Replacements in a minibinder against Nhp2

The target is Nhp2 from Enterocytozoonidae: MIKIAENIANETTSKRILKEVLKKGEGLISGIKPVVKNIISYGDIKEEKFYKNEKDEELSKPIVVFDGNTEPMDLITHIPILCQRNEIKYFFVNDKKWIANKTCVFLKNIEVEKYNKIIKDL

The starting design is an 83-residue minibinder: SEKRQQAIIDSIYDKMDIAKELMPKVKERGSEKLRDIANVLLESAQVLIAKLEAERNSMSDKLKKSLDKYKKKVDEYLKELNN

Here is the predicted structure of the unmutated complex.
Amino acid sequence: MIKIAENIANETTSKRILKEVLKKGEGLISGIKPVVKNIISYGDIKEEKFYKNEKDEELSKPIVVFDGNTEPMDLITHIPILCQRNEIKYFFVNDKKWIANKTCVFLKNIEVEKYNKIIKDL
Amino acid sequence: SEKRQQAIIDSIYDKMDIAKELMPKVKERGSEKLRDIANVLLESAQVLIAKLEAERNSMSDKLKKSLDKYKKKVDEYLKELNN
Repeated sequence: MIKIAENIANETTSKRILKEVLKKGEGLISGIKPVVKNIISYGDIKEEKFYKNEKDEELSKPIVVFDGNTEPMDLITHIPILCQRNEIKYFFVNDKKWIANKTCVFLKNIEVEKYNKIIKDL
Repeated sequence: SEKRQQAIIDSIYDKMDIAKELMPKVKERGSEKLRDIANVLLESAQVLIAKLEAERNSMSDKLKKSLDKYKKKVDEYLKELNN
């Protein structure tokens, strides 16, 4: 059985996540299929840079966030695996209100300072 | 409920659809990473298929038909992907 409660965002982290979600507005990447496609695209870009001996320092690091109350959870359990395989940090929030009532979101182009604050407690 | 079952069927399809999109890229690029991602998607679909099979007797004929079709396609995609 896959247990997916390990990366639960506390309230402080959830508020930081919500700020980034709100910055995206209509550009928010949300939903299971768009999130998976963006994970794959990010991984392709990283692989290309590695193959060309390019540093990935300029590549903005994304964060994926899930509704921890998804039922059945099996709908989304593949996504944490894909994140791990592509070195993408992820969180579960205890209420979908923190991610604009979406099942999951893909947050990219986060300022480094804000990104570091969000992932600090991982 | 039938709405819950339909949502699971839709998720099976979406996972299959993404995997199908990746399969020609796996061959074209020889990418073991893309092969792994496609396998993760198809195996995740198999978990959902098994979940619906466990409650098959409560499913409508329409949903049973979709489940059988997708189960067959997932098997075919796995054979193609890993050959």

The site on the target is mostly helical. It offers nonpolar side chains at V36, I40, L75, I81, L82 and the loop residue P72, among charged and polar ones such as K33, K37, D44, D74, H78, R85 and N86. The binder meets it with helices 1 and 2.

All structures and outcomes here come from a computer model, not from laboratory measurement. Each mutant is compared with the parent sequence, meaning the best design so far. Replacements are always in the binder, and target residues are marked as such.

Q: In helix 1, L22 rests against target I40. Assume L22M is introduced. Is binding predicted to drop?

A: Yes, it is predicted to drop. M22 makes no lasting contact with the target, and binder D36 loses its packing and salt bridge with target R85. Flexible methionine probably fits against I40 less well than branched leucine. L22 stays.

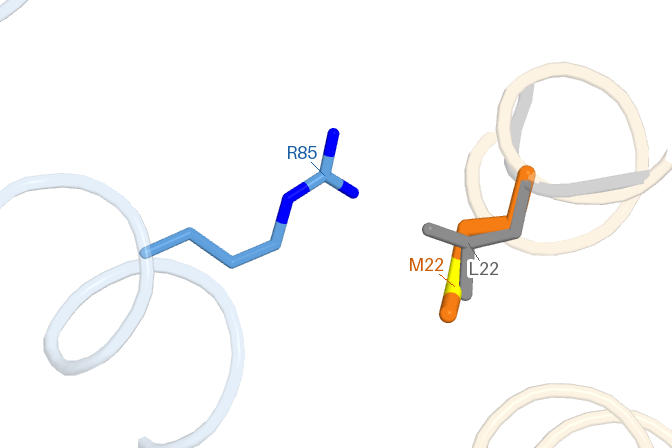
L22M near target R85, with the old binder laid onto the new pose; the old side chain is gray, the new one orange and target residues blue. Only one of the repeated predictions is pictured each time, with dashes for its possible hydrogen bonds; the description keeps to bonds found in a majority of the models.

Q: D14, in helix 1, lies against target K33. Would D14T be considered an affinity-maturing change?

A: No, it sharply erodes predicted affinity. The model cannot place the mutant with confidence, so there are no new contacts to read. Threonine removes a negative charge beside a lysine and is a poor helix former, and either could contribute. D14 stays.

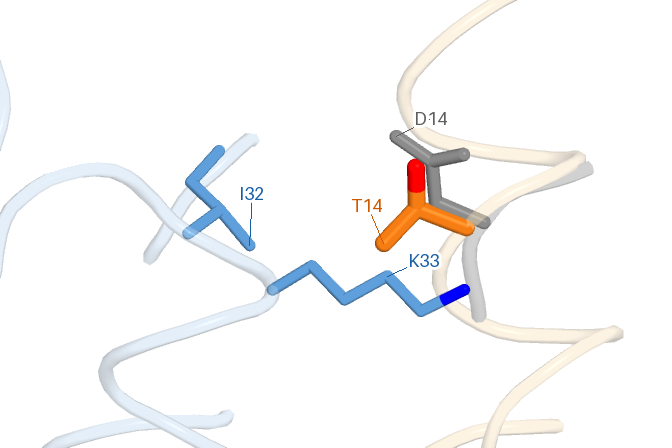
D14T beside target I32 and K33.

Q: V40, in helix 2, sits against target I81 and L82. Up, down, or flat: predicted binding after V40M?

A: Far down. No reliable binding arrangement emerges. Methionine is nonpolar like valine but longer, which suggests that this patch has limited room. V40 stays.

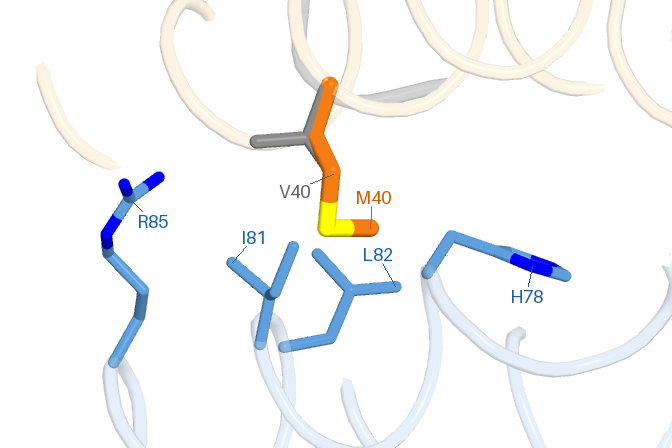
V40M with target H78, I81, L82 and R85, the mutant laid onto the earlier design's pose.

Q: I8, in helix 1, leans on target P72. Does I8L damage the modelled interface?

A: No, it likely benefits predicted binding. Yet L8 only grazes target P72 and D74, and binder K15 loses its hydrogen bond to the backbone of target D74. The contacts do not explain the gain, though leucine is generally more at home in a helix than isoleucine. I8L joins the parent sequence.

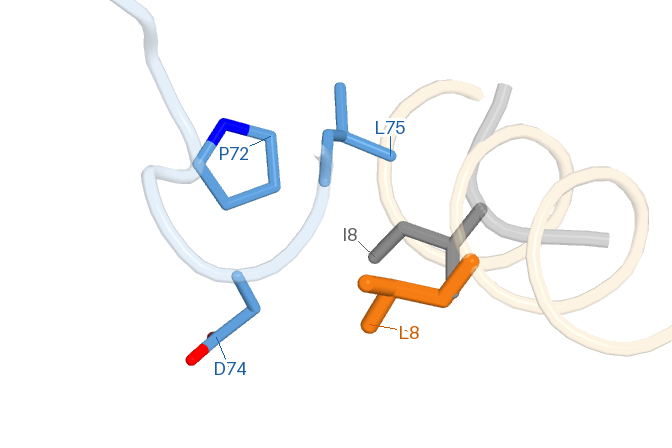
I8L beside target P72, D74 and L75.

Q: D17, in helix 1, forms a salt bridge with target K33. Assume D17Y is introduced. Is binding expected to fall?

A: Yes, it is expected to fall. Y17 finds no consistent partner, and binder I18 also loses touch with target K33. A neutral ring cannot supply the charge pairing that probably holds this lysine in place. D17 stays.

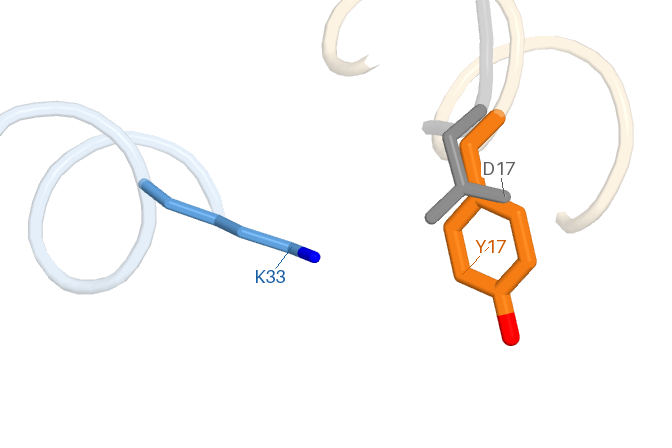
D17Y beside target K33.

Q: Early in helix 1, R4 brushes target P72 and A7 brushes target L75. Would R4Y/A7F count as affinity-maturing?

A: No, predicted affinity stays about flat. Y4 and binder L8 settle against target P72, and F7 against target L75. Binder K15 trades its packing on target H78 for hydrogen bonds to that residue and to the target L75 backbone, while binder E21 loses its salt bridge with target K37. Gains and losses may cancel, and the parent sequence is unchanged.

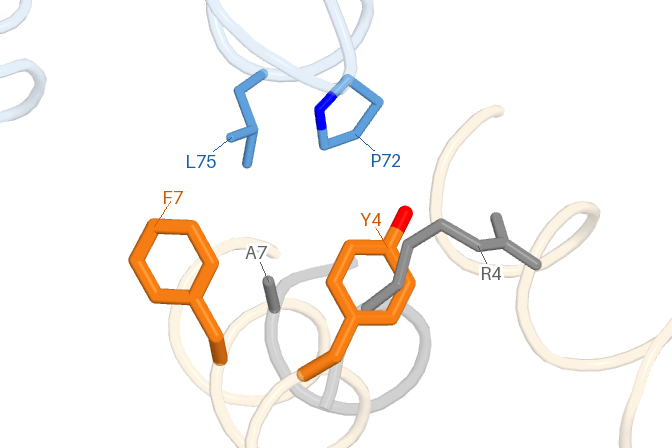
R4Y/A7F beside target P72 and L75.

Q: L22 contacts target I40, while the binder's own K33, in helix 2, touches and hydrogen-bonds to target N86. Up, down, or flat: modelled binding after L22F/K33S?

A: Steeply down. The model gives no trustworthy placement. Phenylalanine may be too bulky against target I40, and serine may be too short to reach target N86, but their effects cannot be separated. Neither is kept.

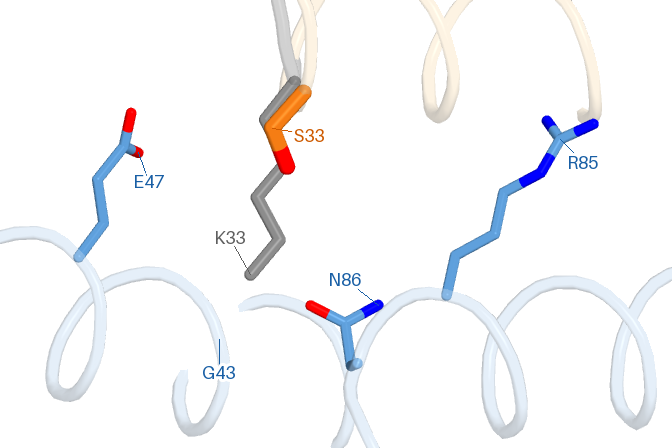
K33S with target G43, E47, R85 and N86.

Q: In helix 2, V40 meets target I81 and L82, and L41 lightly touches target V36, H78 and L82. Is V40L/L41F predicted to harm the interface?

A: Yes, predicted binding suffers badly. L40 extends its contacts to target H78, and F41 presses on target V36, H78 and L82. Contacts shift elsewhere too, and the losses include binder L22 against target I40 and the salt bridge from binder R29 to target D44. Extra bulk in the middle may lever the far end of helix 1 away. Neither is kept.

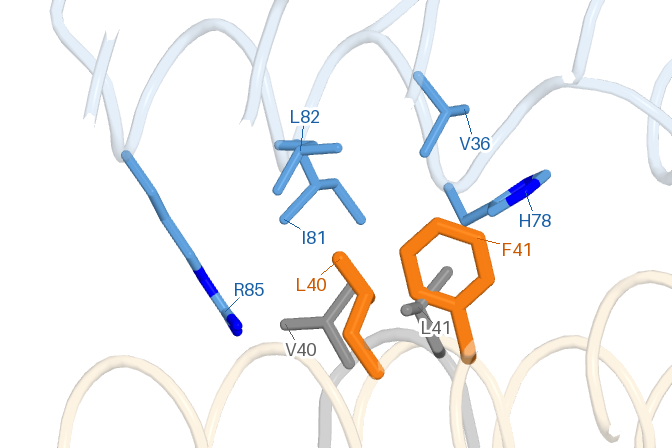
V40L/L41F with target V36, H78, I81, L82 and R85.

Q: S11, in helix 1, skims target L75, and V40 lies on target I81 and L82. Assume S11I/V40E is introduced. Is binding predicted to weaken?

A: Yes, it is predicted to weaken greatly, and the binder's position becomes uncertain. Burying a glutamate against nonpolar side chains is a plausible cause, although S11I may contribute. The parent sequence stands.

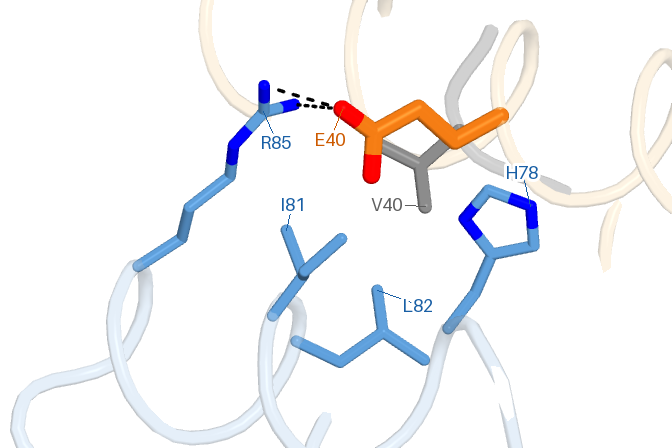
V40E with target H78, I81, L82 and R85.

Q: Again V40 starts out against target I81 and L82. Would V40I be expected to mature affinity?

A: No, expected affinity is roughly unchanged. I40 in the binder keeps those contacts and reaches target R85, while binder D36 stops packing against that arginine. Isoleucine, like valine, branches close to the backbone. That shape may be why it is tolerated when the mutants carrying methionine, leucine or glutamate here fare so poorly. V40 stays.

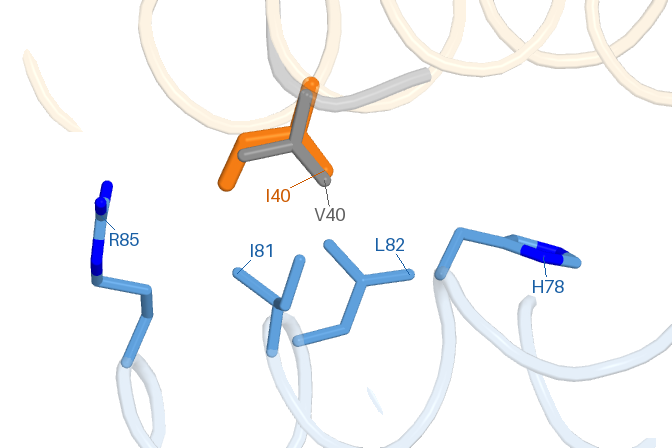
V40I with target H78, I81, L82 and R85.

Q: In helix 1, L8 makes light contact with target P72 and D74, and S11 with target L75. Up, down, or flat: predicted binding after L8F/S11D?

A: Down. F8 lies against target P72 and L75, and D11 also meets L75, so added contact alone does not account for the result. A charge beside a leucine may be costly, or the ring may fit awkwardly. Neither is kept.

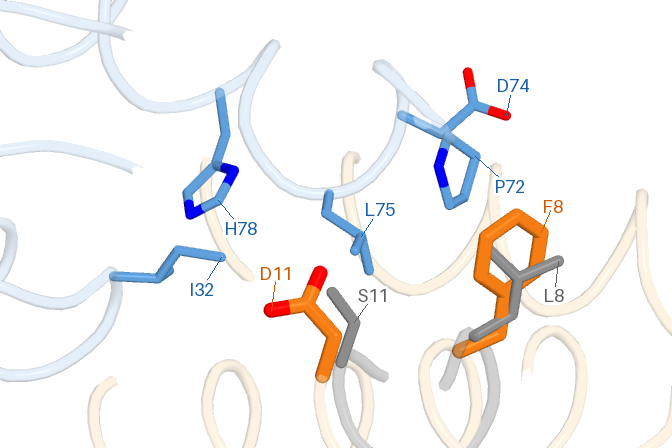
L8F/S11D with target I32, P72, D74, L75 and H78.

Q: R29, in helix 1, forms a salt bridge with target D44. D36, in helix 2, lies along target R85 and pairs with its charge. Does R29H/D36W damage the modelled interface?

A: Yes, predicted binding suffers heavily. H29 has no stable contact. W36 covers target I81 and R85, and binder L8 closes on target P72, but the salt bridges are gone. The added nonpolar contact apparently cannot compensate, though neither replacement is tested alone. The parent sequence stands.

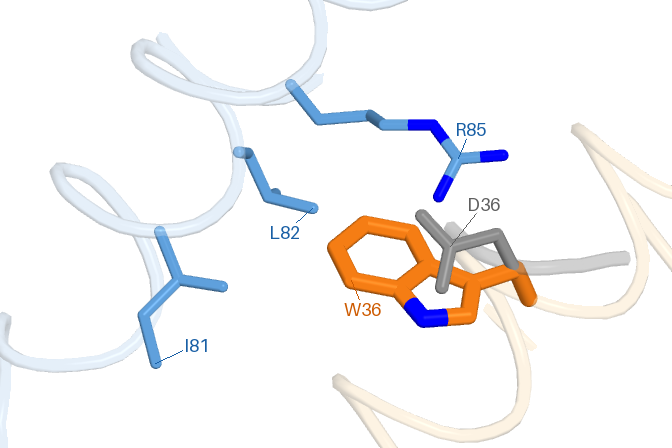
D36W with target I81, L82 and R85.

Q: D17 pairs with target K33, and S44, in helix 2, rests on target H78. Assume D17N/S44A is introduced. Is binding predicted to drop?

A: Yes, it is predicted to drop. A44 still touches target H78, but N17 disengages and binder I18 again loses target K33. Asparagine has nearly the shape of aspartate without the charge. The resemblance to D17Y points to that charge, although S44A cannot be cleared. Neither is kept.

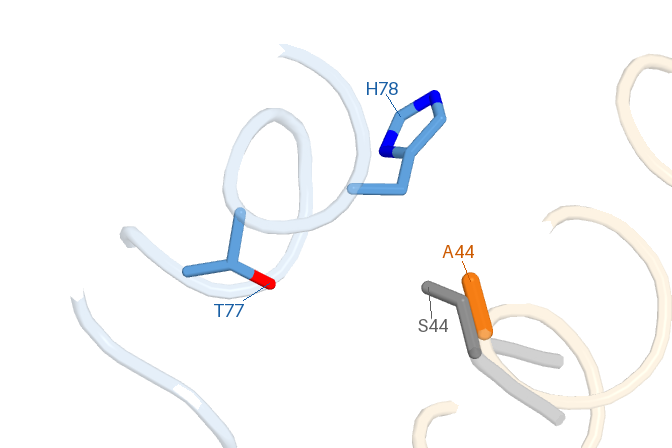
S44A beside target T77 and H78.

Q: K51, in helix 2, lies against target D74 and forms a salt bridge with it. Would K51A be considered affinity-maturing?

A: No, it erodes predicted affinity. A51 no longer holds on to the target, and no other contact is lost, so the lysine's reach and positive charge are probably what matter. K51 stays.

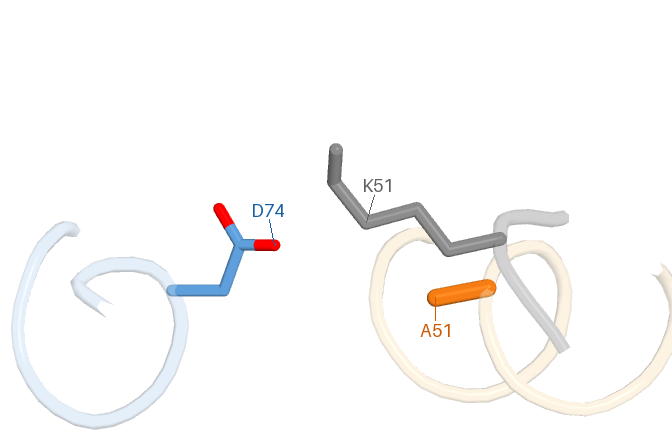
K51A beside target D74.

Q: In helix 1, K15 rests on target H78, and E21 forms a salt bridge with target K37. Up, down, or flat: computed binding after K15R/E21A?

A: Far up. R15 stays against target H78 and hydrogen-bonds both to it and to the backbone of target D74. A21 makes no persistent contact, and binder I37 loses target L82. Arginine's broad tip can plausibly bridge partners better than lysine's, while alanine may steady the helix, but neither can be credited alone. Both join the parent sequence.

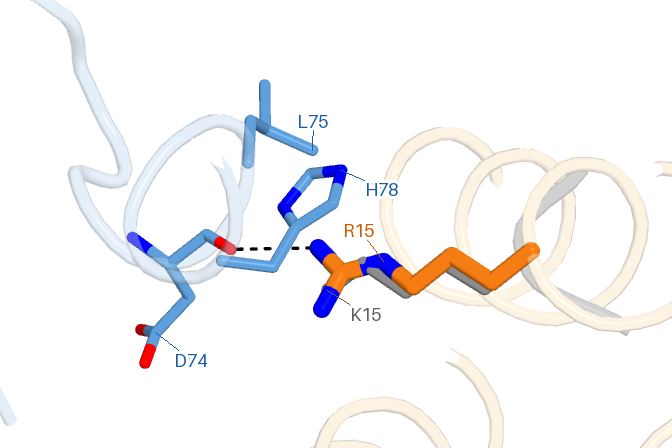
K15R with target D74, L75 and H78.

Q: I37, in helix 2, now touches only target I40. Is I37N expected to harm the interface?

A: No, it likely benefits predicted binding. N37 contacts target I40 and L82 and hydrogen-bonds to target N86. Binder K33 gains hydrogen bonds from its backbone to target E47 and to the backbone of target R85, and binder V40 reaches target R85. Asparagine seems to suit this border between nonpolar and polar surface. I37N joins the parent sequence.

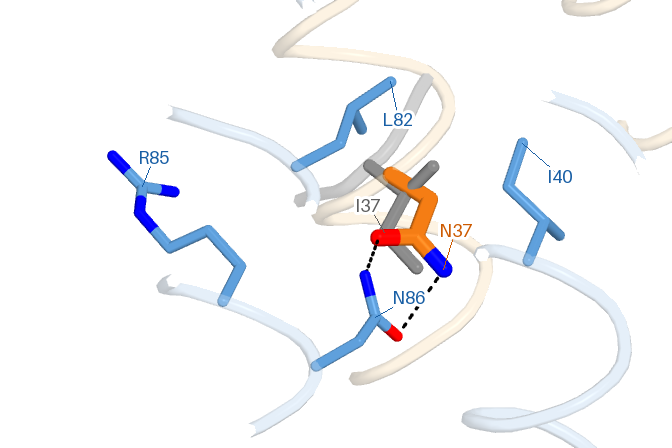
I37N with target I40, L82, R85 and N86.

Q: R29 pairs with target D44. Binder K33 lies against target E47, hydrogen-bonds to it through its own backbone, and also bonds to the target R85 backbone. Assume R29K/K33P is introduced. Is binding predicted to drop?

A: No, it is predicted to stay about level. K29 only brushes target D44, and binder L34 loses that residue. P33 still touches target E47, without the hydrogen bonds. The contacts do not explain why so little changes, though proline is often tolerated near the start of a helix, as here. Neither is kept.

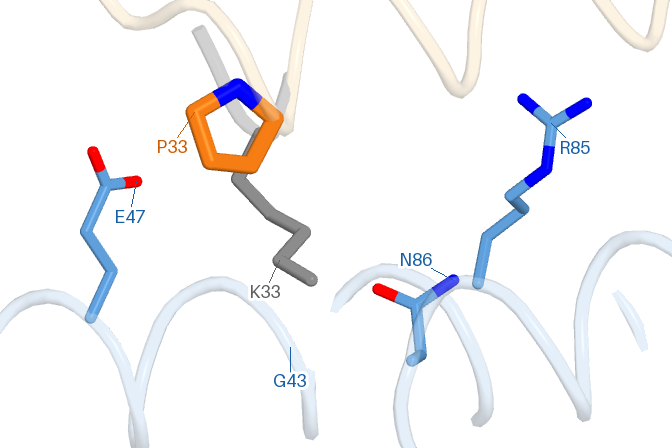
K33P with target G43, E47, R85 and N86.

The best design overall carries I8L/K15R/E21A/I37N. Its interface is modelled with confidence, and it is predicted to bind far better than the starting design.

Its sequence is: SEKRQQALIDSIYDRMDIAKALMPKVKERGSEKLRDNANVLLESAQVLIAKLEAERNSMSDKLKKSLDKYKKKVDEYLKELNN

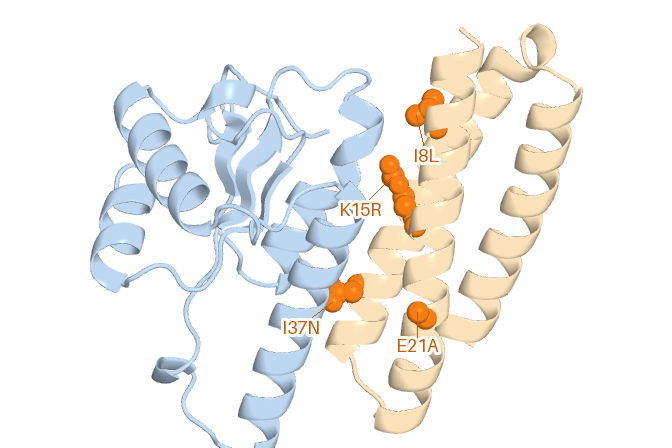
The final complex, with the target pale blue, the binder pale orange and side chains that differ from the start as orange spheres.

For this target, the predictions favor a snug nonpolar center surrounded by matched charges and hydrogen bonds. In the center, they favor binder L22 against target I40 and valine or isoleucine at binder position 40 against target I81 and L82. Binder I18 and L48 add packing but are never varied. Leucine is preferred to isoleucine at position 8.

Around that center, they favor acidic D14 and D17 facing target K33, basic K51 facing target D74, and N37 reaching target N86. R15, bridging target D74 and H78, is favored together with A21, so the salt bridge to target K37 appears dispensable. Binder D36 against target R85 and R29 against target D44 are worth retaining on less direct evidence, since R29K/K33P holds level.

The predictions discourage removing the charges at binder positions 14, 17 and 51, exchanging L22, or putting a long or charged side chain at position 40. They also give no reason to add aromatic bulk, which often makes more contact here without improving predicted binding.